The target is a DUF1877 family protein from Flavobacterium. The site is a broad surface made of its two chain ends, several tyrosine-rich loops and neighbouring helices, and the binder is a helical minibinder of 81 residues.

Target sequence: MDYSIEANVKTKCKDDFPPRLSFFFEQIGGFGDKSMVAQVEKILKIDLSTFQEYDYMDNEESSDKYWKNTTTFEAVIDKLILKINTNPKYYEKVKYNPIKSEYAFSSDTNEMKKIKAKEQEYENHPMYGYPYDNKYLSSGAIVEDLEILKNILKCYKKNGATKIKLSYD

Starting binder: RLRKRDLLGPLDPDDRDKVLITMLDAKQTLHRVEGQAEAGLPAEIVETSAARLRVLLRFVVDKVSPNSPDVTPEDVLRVVS

Backbone model:
């Protein structure tokens, strides 16, 4: 499961959505206000909800509503890069909170109870820590991937694309 | 090739949301297992994360099985990868 991007015109552009950026943004749909994305939105005072506007069913009935203006989408990326560059320590307070499906753990089984108890114990373990998940932000790799996404949009615009669609499948 | 929409499409809207969130948890749990192993964390920590992954995959299989009876945990793992 990954993000994909397409233009409203046929192109030969290499338009692979950056995989690390896909992993970062998919949290908007699954974790709400505790996600890394939501924390970044709050710290940087930016609206990233355009990345949540994706076609996850990819059917003819839903497809038309997910098309968005190429320049409007690019402006959000430009604003994010500017906000990151003017707030170079923004990531220091960002914590990785993984999506946790409580639906799968609603059973009374001893196995499920043991897993949850162990996870709580290990979240306090000195080596368990979030720095591995936060390295994407702290290394500046997110800016590299945002620039890759901008280059895709540049190629799309050169080919006459006025709209793009995000999908998650 | 099996896709997320093939699993979610036959489900009612409430079950789609539950299965989607569970598949996202599974993807992130897989990433955690791989990252913990690469970082050399104790095997018991890695195995706890792997145990979560197995529970999540089973939940998805159980939810989709009425409409997709041949779907395995390995198939779901491939979709979320």
């Amino acid at each position: 499961m990954d993000y994909s991007i397409e233009a409203n015109v046929k192109t030969k552009c290499k338009d692979d959505f950056p995989p690390r950026l896909s992993f970062f943004f998919e949290q908007i749909g699954g974790f709400g206000d505790k996600s890394m994305v939501a924390q970044v939105e709050k710290i940087l005072k930016i609206d990233l909800s355009t990345f949540q506007e994706y076609d996850y069913m990819d059917n003819e009935e839903s497809s038309d509503k997910y098309w968005k203006n190429t320049t409007t989408f690019e402006a959000v990326i430009d604003k994010l890069i500017l906000k990151i560059n003017t707030n170079p320590k923004y990531y220091e307070k960002v914590k990785y909170n993984p999506i946790k499906s409580e639906y799968a753990f609603s059973s009374d089984t001893n196995e499920m109870k043991k897993i949850k108890a162990k996870e709580q114990e290990y979240e306090n373990h000195p080596m368990y820590g979030y720095p591995y998940d936060n390295k994407y932000l702290s290394s500046g790799a997110i800016v590299e991937d945002l620039e890759i996404l901008k280059n895709i949009l540049k190629c799309y615009k050169k080919n006459g694309a006025t709209k793009i669609k995000l999908s998650y499948d | 090739r099996l896709r997320k929409r093939d699993l979610l499409g036959p489900l009612d809207p409430d079950d789609r949301d539950k299965v989607l969130i569970t598949m996202l948890d599974a993807k992130q749990t897989l990433h955690r297992v791989e990252g913990q192993a690469e970082a050399g964390l104790p095997a018991e920590i890695v195995e706890t994360s792997a145990a979560r992954l197995r529970v999540l995959l089973r939940f998805v299989v159980d939810k989709v099985s009425p409409n997709s009876p041949d779907v395995t945990p390995e198939d779901v793992l491939r979709v979320v990868s």

All structures and binding effects here are computed predictions, not experimental findings. Each mutant is made from the best design so far, called the parent. Residues are the binder's unless marked as the target's.

## Mutant 1

When it comes to Arg16Phe/Phe59Met, predicted binding stays about where it was. Phe16 keeps arginine's contact with target Met57 and adds target Tyr56, while position 59 trades target Tyr103 and Ala104 for target Phe105. Neither edit is kept.

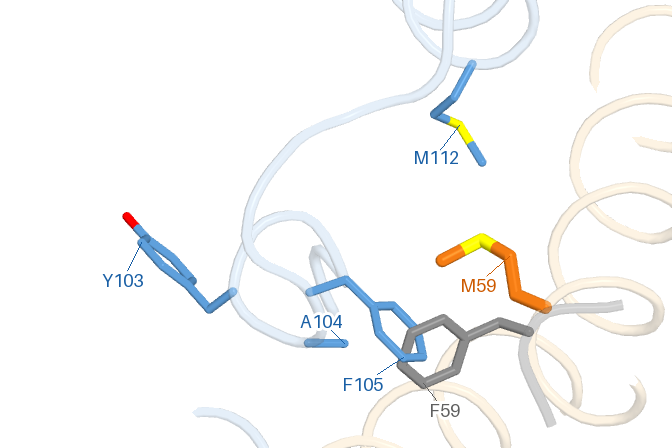
Phe59Met beside target Tyr103, Ala104 and Phe105, with the old side chain gray, the new one orange and target residues blue. The close-ups each come from a single predicted structure, whose polar contacts are dashed; only those that persist from model to model count as bonds in the text.

## Mutant 2

In the Leu24Ala/Arg52Glu mutant, predicted recognition is poorer. Shortening Leu24 gives up target Met1 and Tyr168 for target Ile99. Glu52 replaces a salt bridge to target Glu119 with a close pair of negative charges. Either edit could be costly, and both are dropped.

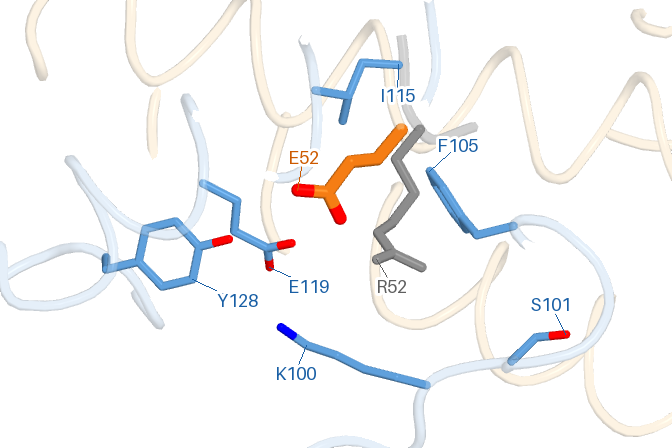
Arg52Glu near target Phe105, Ile115 and Glu119.

## Mutant 3

Versus the parent, Lys27Tyr/Gln28Leu is predicted to bind far worse. Lys27 pairs with target Asp2 and Glu26 and hydrogen-bonds to the target Met1 backbone, while Gln28 bonds to the target Ile99 backbone. Their replacements only rest against target Gln27. Losing this polar network probably explains the drop, and the parent stays.

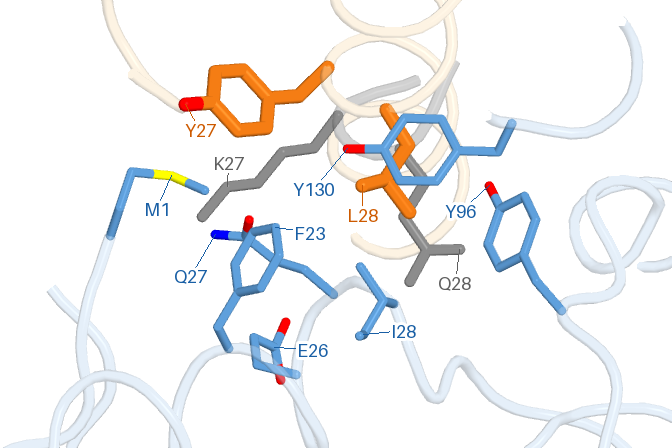
Lys27Tyr/Gln28Leu among target Met1, Phe23, Glu26 and Gln27.

## Mutant 4

The model says Arg52Glu/Val79Pro greatly weakens the interface. Glu52 gains a hydrogen bond to target Tyr128 but again faces target Glu119. Proline, which has no backbone NH, loses Val79's main-chain bond to target Met1. Lys4 and Arg5 also lose backbone bonds to target Asp169, suggesting a wider disturbance at the target's chain ends. Both edits are discarded.

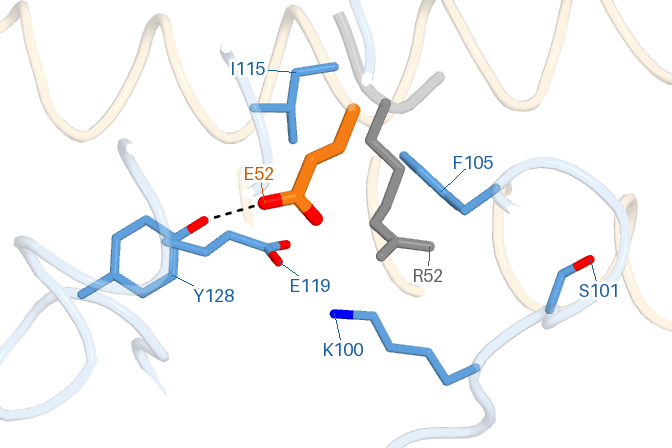
Arg52Glu with target Phe105, Glu119 and Tyr128.

## Mutant 5

If Asp25Pro is introduced, the predicted verdict is essentially no change. Asp25 lies along target Ile99 to Ser101, bonding to that loop's backbone, whereas proline contacts target Tyr103. Gln28 also lets go of target Ile99. These loop contacts seem dispensable in this background, but the parent stays.

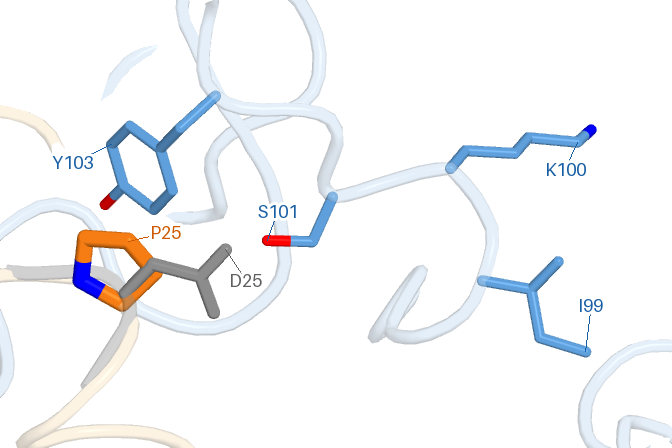
Asp25Pro beside target Ile99, Lys100, Ser101 and Tyr103.

## Mutant 6

Predicted affinity for Lys4Leu/Leu20Phe/Asp25Gly/Ile45Met is improved. Leu20 reaches only target Tyr56, while Phe20 nestles among target Tyr54, Tyr56 and Tyr168. Leu4 keeps lysine's packing partners without its side-chain hydrogen bonds, Met45 keeps isoleucine's aromatic neighbours, and Gly25 gives up aspartate's loop contacts. A ring filling the tyrosine cluster is a plausible source of the gain, though no edit is isolated. This becomes the parent.

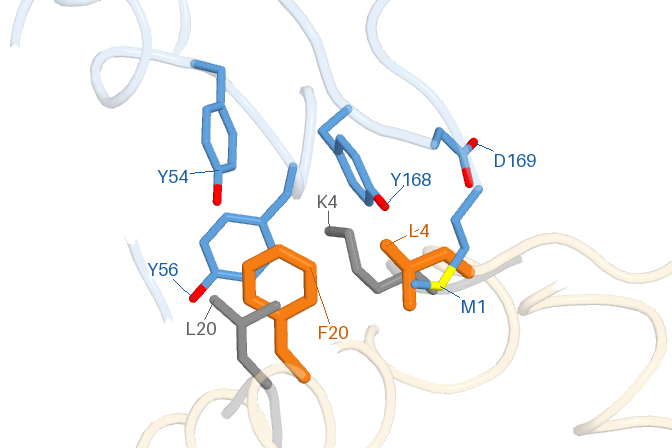
Lys4Leu/Leu20Phe among target Met1, Tyr54, Tyr56, Tyr168 and Asp169.

## Mutant 7

With Leu4Ile/Met45Glu/Val55Gly/Val79Ile, predicted binding gets much worse. Ile4 loses the backbone bond to target Asp169, and Arg5 loses its salt bridge there. Glu45 puts a charge among aromatic rings and leaves target Tyr128, while Gly55 abandons target Glu111 and Met112. Ile79 preserves valine's contacts. Several losses probably add up, and nothing is kept.

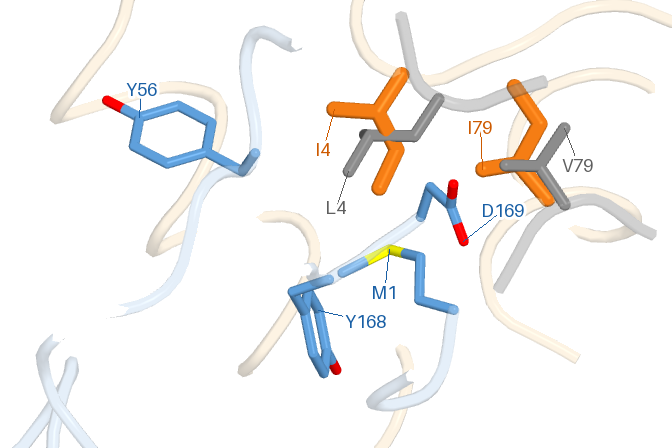
Leu4Ile/Val79Ile near target Met1, Tyr168 and Asp169.

## Mutant 8

In the Phe20Arg/Met45Val/Leu56Asp/Val80Ile mutant, modelled recognition is poorer. Arg20 retains only target Tyr56 from the tyrosine cluster, and the shorter Val45 loses target His125. Position 56 only grazes the target either way, so any cost of aspartate may lie within the binder's own fold. Ile80 still meets target Met1. The parent stands.

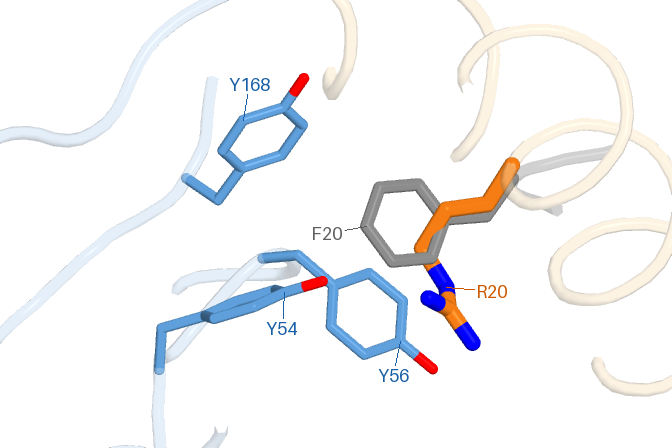
Phe20Arg beside target Tyr54, Tyr56 and Tyr168.

## Mutant 9

Against the parent, Phe20Tyr is predicted to bind about equally well. The ring keeps the same neighbours, and its hydroxyl bonds to target Tyr54. That bond may merely repay the cost of taking the hydroxyl out of water. Phe20 stays.

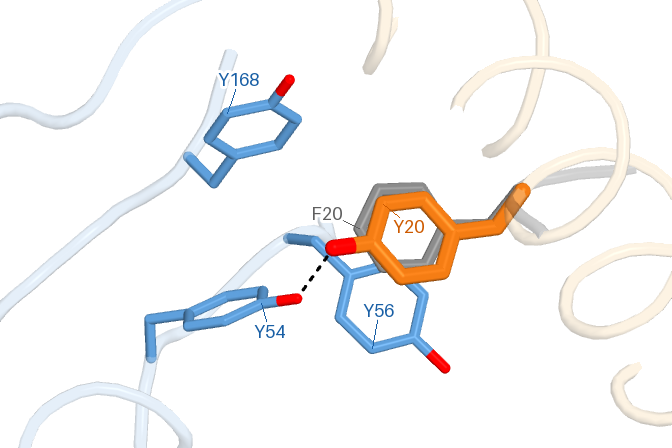
Phe20Tyr among target Tyr54, Tyr56 and Tyr168.

## Mutant 10

The model says Phe20Arg/Ile21Val/Ala39Glu/Val80Ile leaves the interface about as strong. Arg20 loses some ring packing but this time hydrogen-bonds to target Tyr54, and the other edited positions keep their partners. So position 20 need not be aromatic, and arginine alone may not explain mutant 8. None of these edits is carried forward.

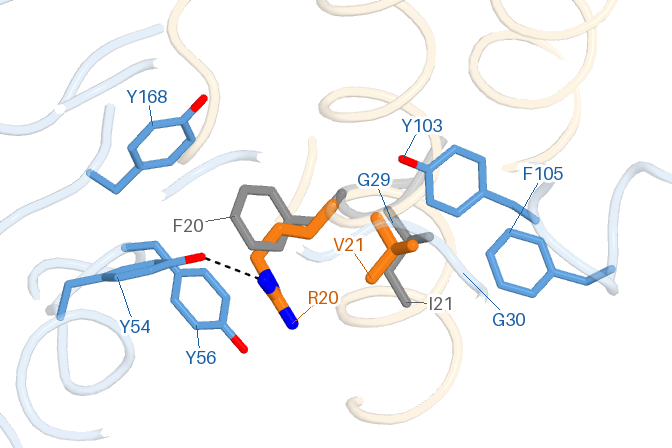
Phe20Arg/Ile21Val near target Tyr54, Tyr56, Tyr103 and Phe105.

## Mutant 11

If Gly25Ile/Arg32Tyr is introduced, expected binding is about unchanged. Ile25 adds packing against target Phe31, Ile99 and Ala104. Tyr32 gains target Tyr96 and Tyr130 but forfeits the salt bridge to target Glu119. Gains and losses may cancel, and the parent stays.

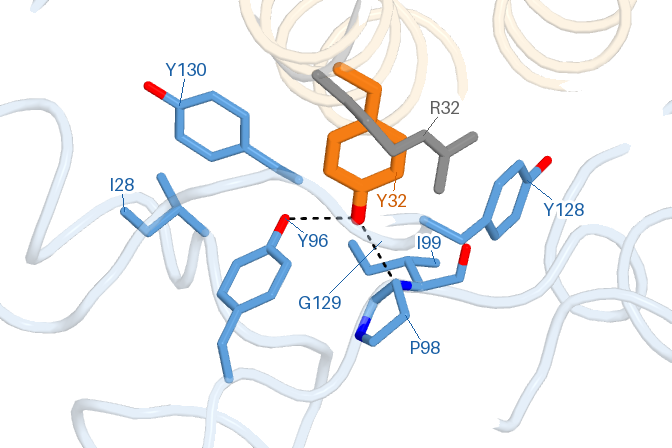
Arg32Tyr beside target Tyr96, Pro98 and Tyr130.

## Mutant 12

Computed affinity for Leu4Tyr/Leu24Tyr/Arg32Tyr/Leu41Phe is compromised. All three tyrosines find hydrogen bonds to the target backbone, and Phe41 adds target Pro131. However, positions 4 and 5 lose their backbone bonds to target Asp169, position 24 leaves target Phe31 and Tyr168, and Arg32's salt bridge disappears. The new contacts apparently fail to make up for the old, so the edits are dropped.

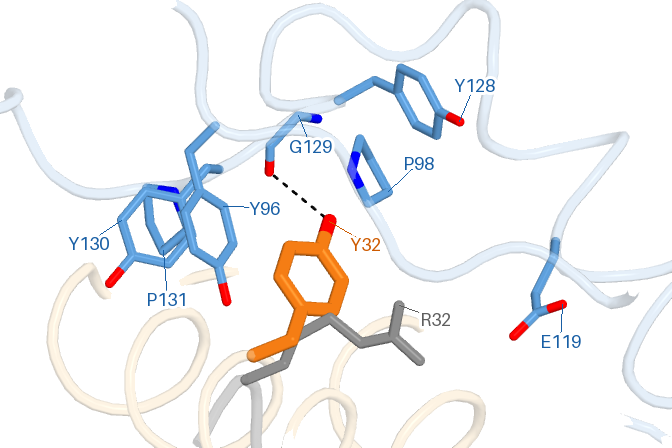
Arg32Tyr with target Glu119, Gly129, Tyr130 and Pro131.

## Mutant 13

When it comes to Leu41Ala, predicted binding gets better. This loop residue touches target Met127 before and after. Nearby, Ala39 now meets target Met127, Gln36 bonds to the target Tyr128 backbone, and Thr48 moves from target Tyr122 to target Lys118. A smaller side chain may let the region settle more snugly, although the Gln36 bond also appears in mutants that do not improve. Ala41 joins the parent.

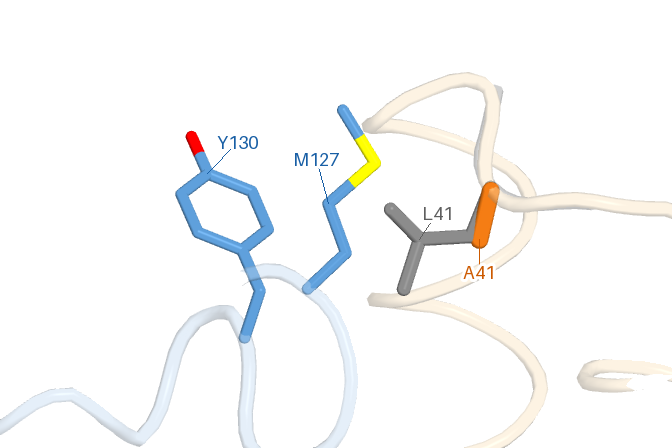
Leu41Ala beside target Met127 and Tyr130.

## Mutant 14

In the Leu8Glu/Lys18Met/Phe20Tyr/Ala51Lys mutant, predicted recognition is poorer. Glu8 and Tyr20 add hydrogen bonds to target Tyr56 and Tyr54 respectively, and Met18 gains target Phe105, so the contacts offer no clear explanation. Placing charged Glu8 and Lys51 against the nonpolar target Met57 and Ile115 may be the cost. The parent is retained.

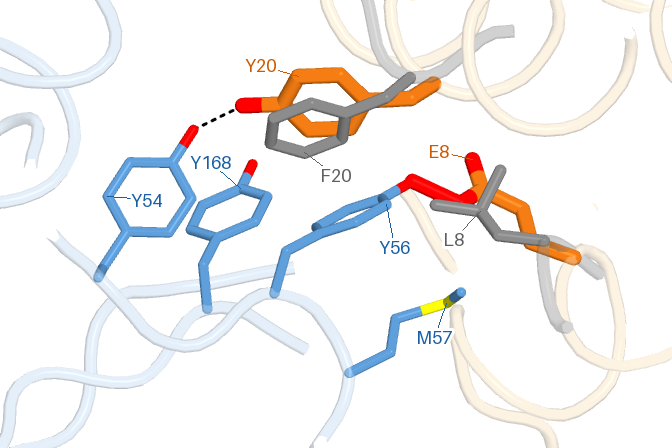
Leu8Glu/Phe20Tyr among target Tyr54, Tyr56, Met57 and Tyr168.

## Mutant 15

Versus the parent, Gly25Asp/Asp62Asn is predicted to bind better. Where glycine hardly reaches the target, the restored Asp25 lies along target Ile99 to Ser101, and both it and Thr22 hydrogen-bond to target Ser101. Position 62 has no lasting target contact either way. The loop bonds may help in this background, but mutants 5 and 6 do without Asp25, and an indirect effect of Asn62 remains possible. Both edits enter the parent.

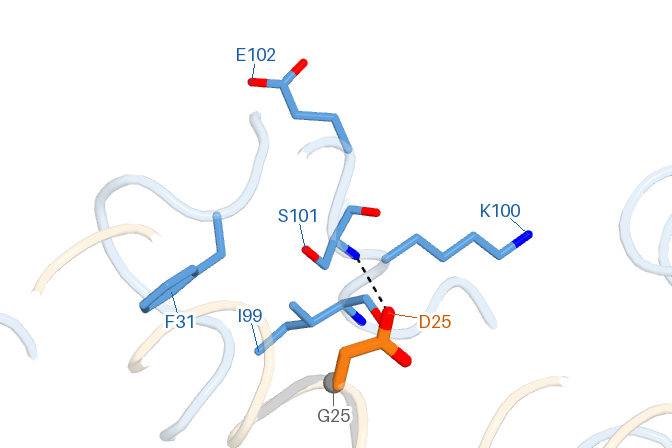
Gly25Asp beside target Ile99, Lys100 and Ser101.

## Mutant 16

The model says Arg32Thr weakens the interface. In this parent, Arg32 hydrogen-bonds to target Tyr96, lies against target Tyr128 and pairs with target Glu119. Threonine exchanges all that for packing and a backbone bond at target Tyr130. Since tyrosine is tolerated in mutant 11, reach may matter as well as charge. Arg32 stays.

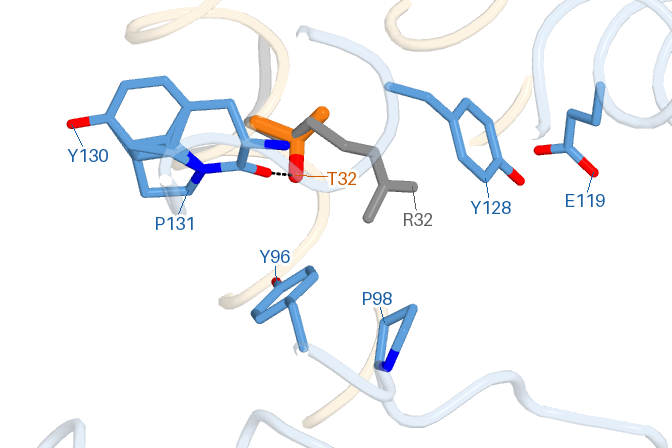
Arg32Thr near target Tyr96, Glu119, Tyr128 and Tyr130.

## Mutant 17

If Leu4Tyr/Met23Phe/His31Val/Val55Arg is introduced, the predicted verdict is impairment. As in mutant 12, Tyr4 comes with the loss of backbone bonds from positions 4 and 5 to target Asp169. Phe23 and Val31 keep the old partners, while Arg55 leaves target Glu111 and bonds to the target Ala104 backbone. Tyr4 is a reasonable suspect, though never tested alone. The parent stays.

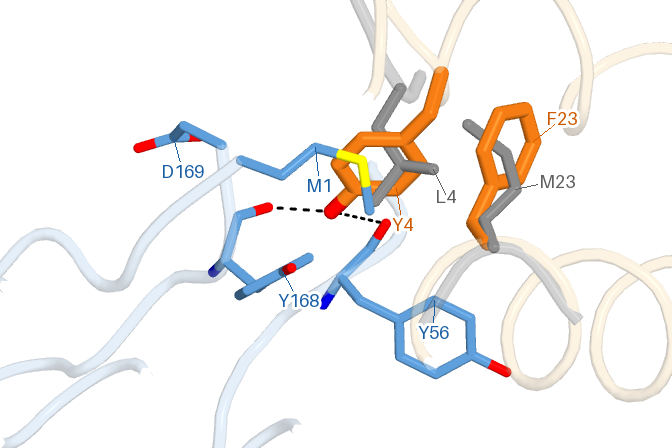
Leu4Tyr/Met23Phe among target Met1, Tyr56, Tyr168 and Asp169.

## What the predictions favor

The best design is mutant 15, predicted to bind far better than the start and with a confidently modelled interface. Its net edits are Lys4Leu/Leu20Phe/Leu41Ala/Ile45Met/Asp62Asn.

Final binder: RLRLRDLLGPLDPDDRDKVFITMLDAKQTLHRVEGQAEAGAPAEMVETSAARLRVLLRFVVNKVSPNSPDVTPEDVLRVVS

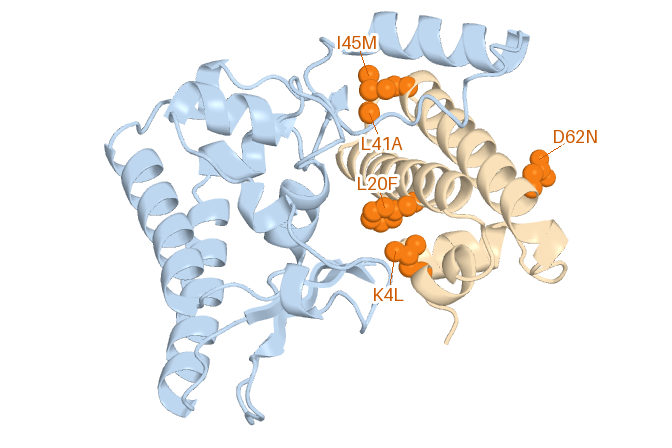
The final complex, with the target pale blue, the binder pale orange and side chains that differ from the start as orange spheres.

At the target's chain ends, the predictions favor Leu4 and Arg5 holding target Asp169, the Val79 backbone bonded to target Met1, and a positive Lys27 facing target Asp2 and Glu26. Along the second helix, they favor leucine at 24, polar Asp25 and Gln28 against the target's Ile99 to Ser101 loop, and a long Arg32 that joins Arg52 at target Glu119. Phenylalanine suits position 20, though tyrosine and, in one combination, arginine are tolerated. Further on, they favor a small residue at 41 and nonpolar side chains at 45 and 55.

Only the benefit of Ala41 and the cost of Thr32 are isolated by single edits. The combined edits argue against an acid at 52, hydrophobic replacements at 27 and 28, proline at 79, tyrosine or isoleucine at 4, and new charges at 8, 45, 51 or 56. Extra hydrogen bonds alone do not reliably improve predicted binding.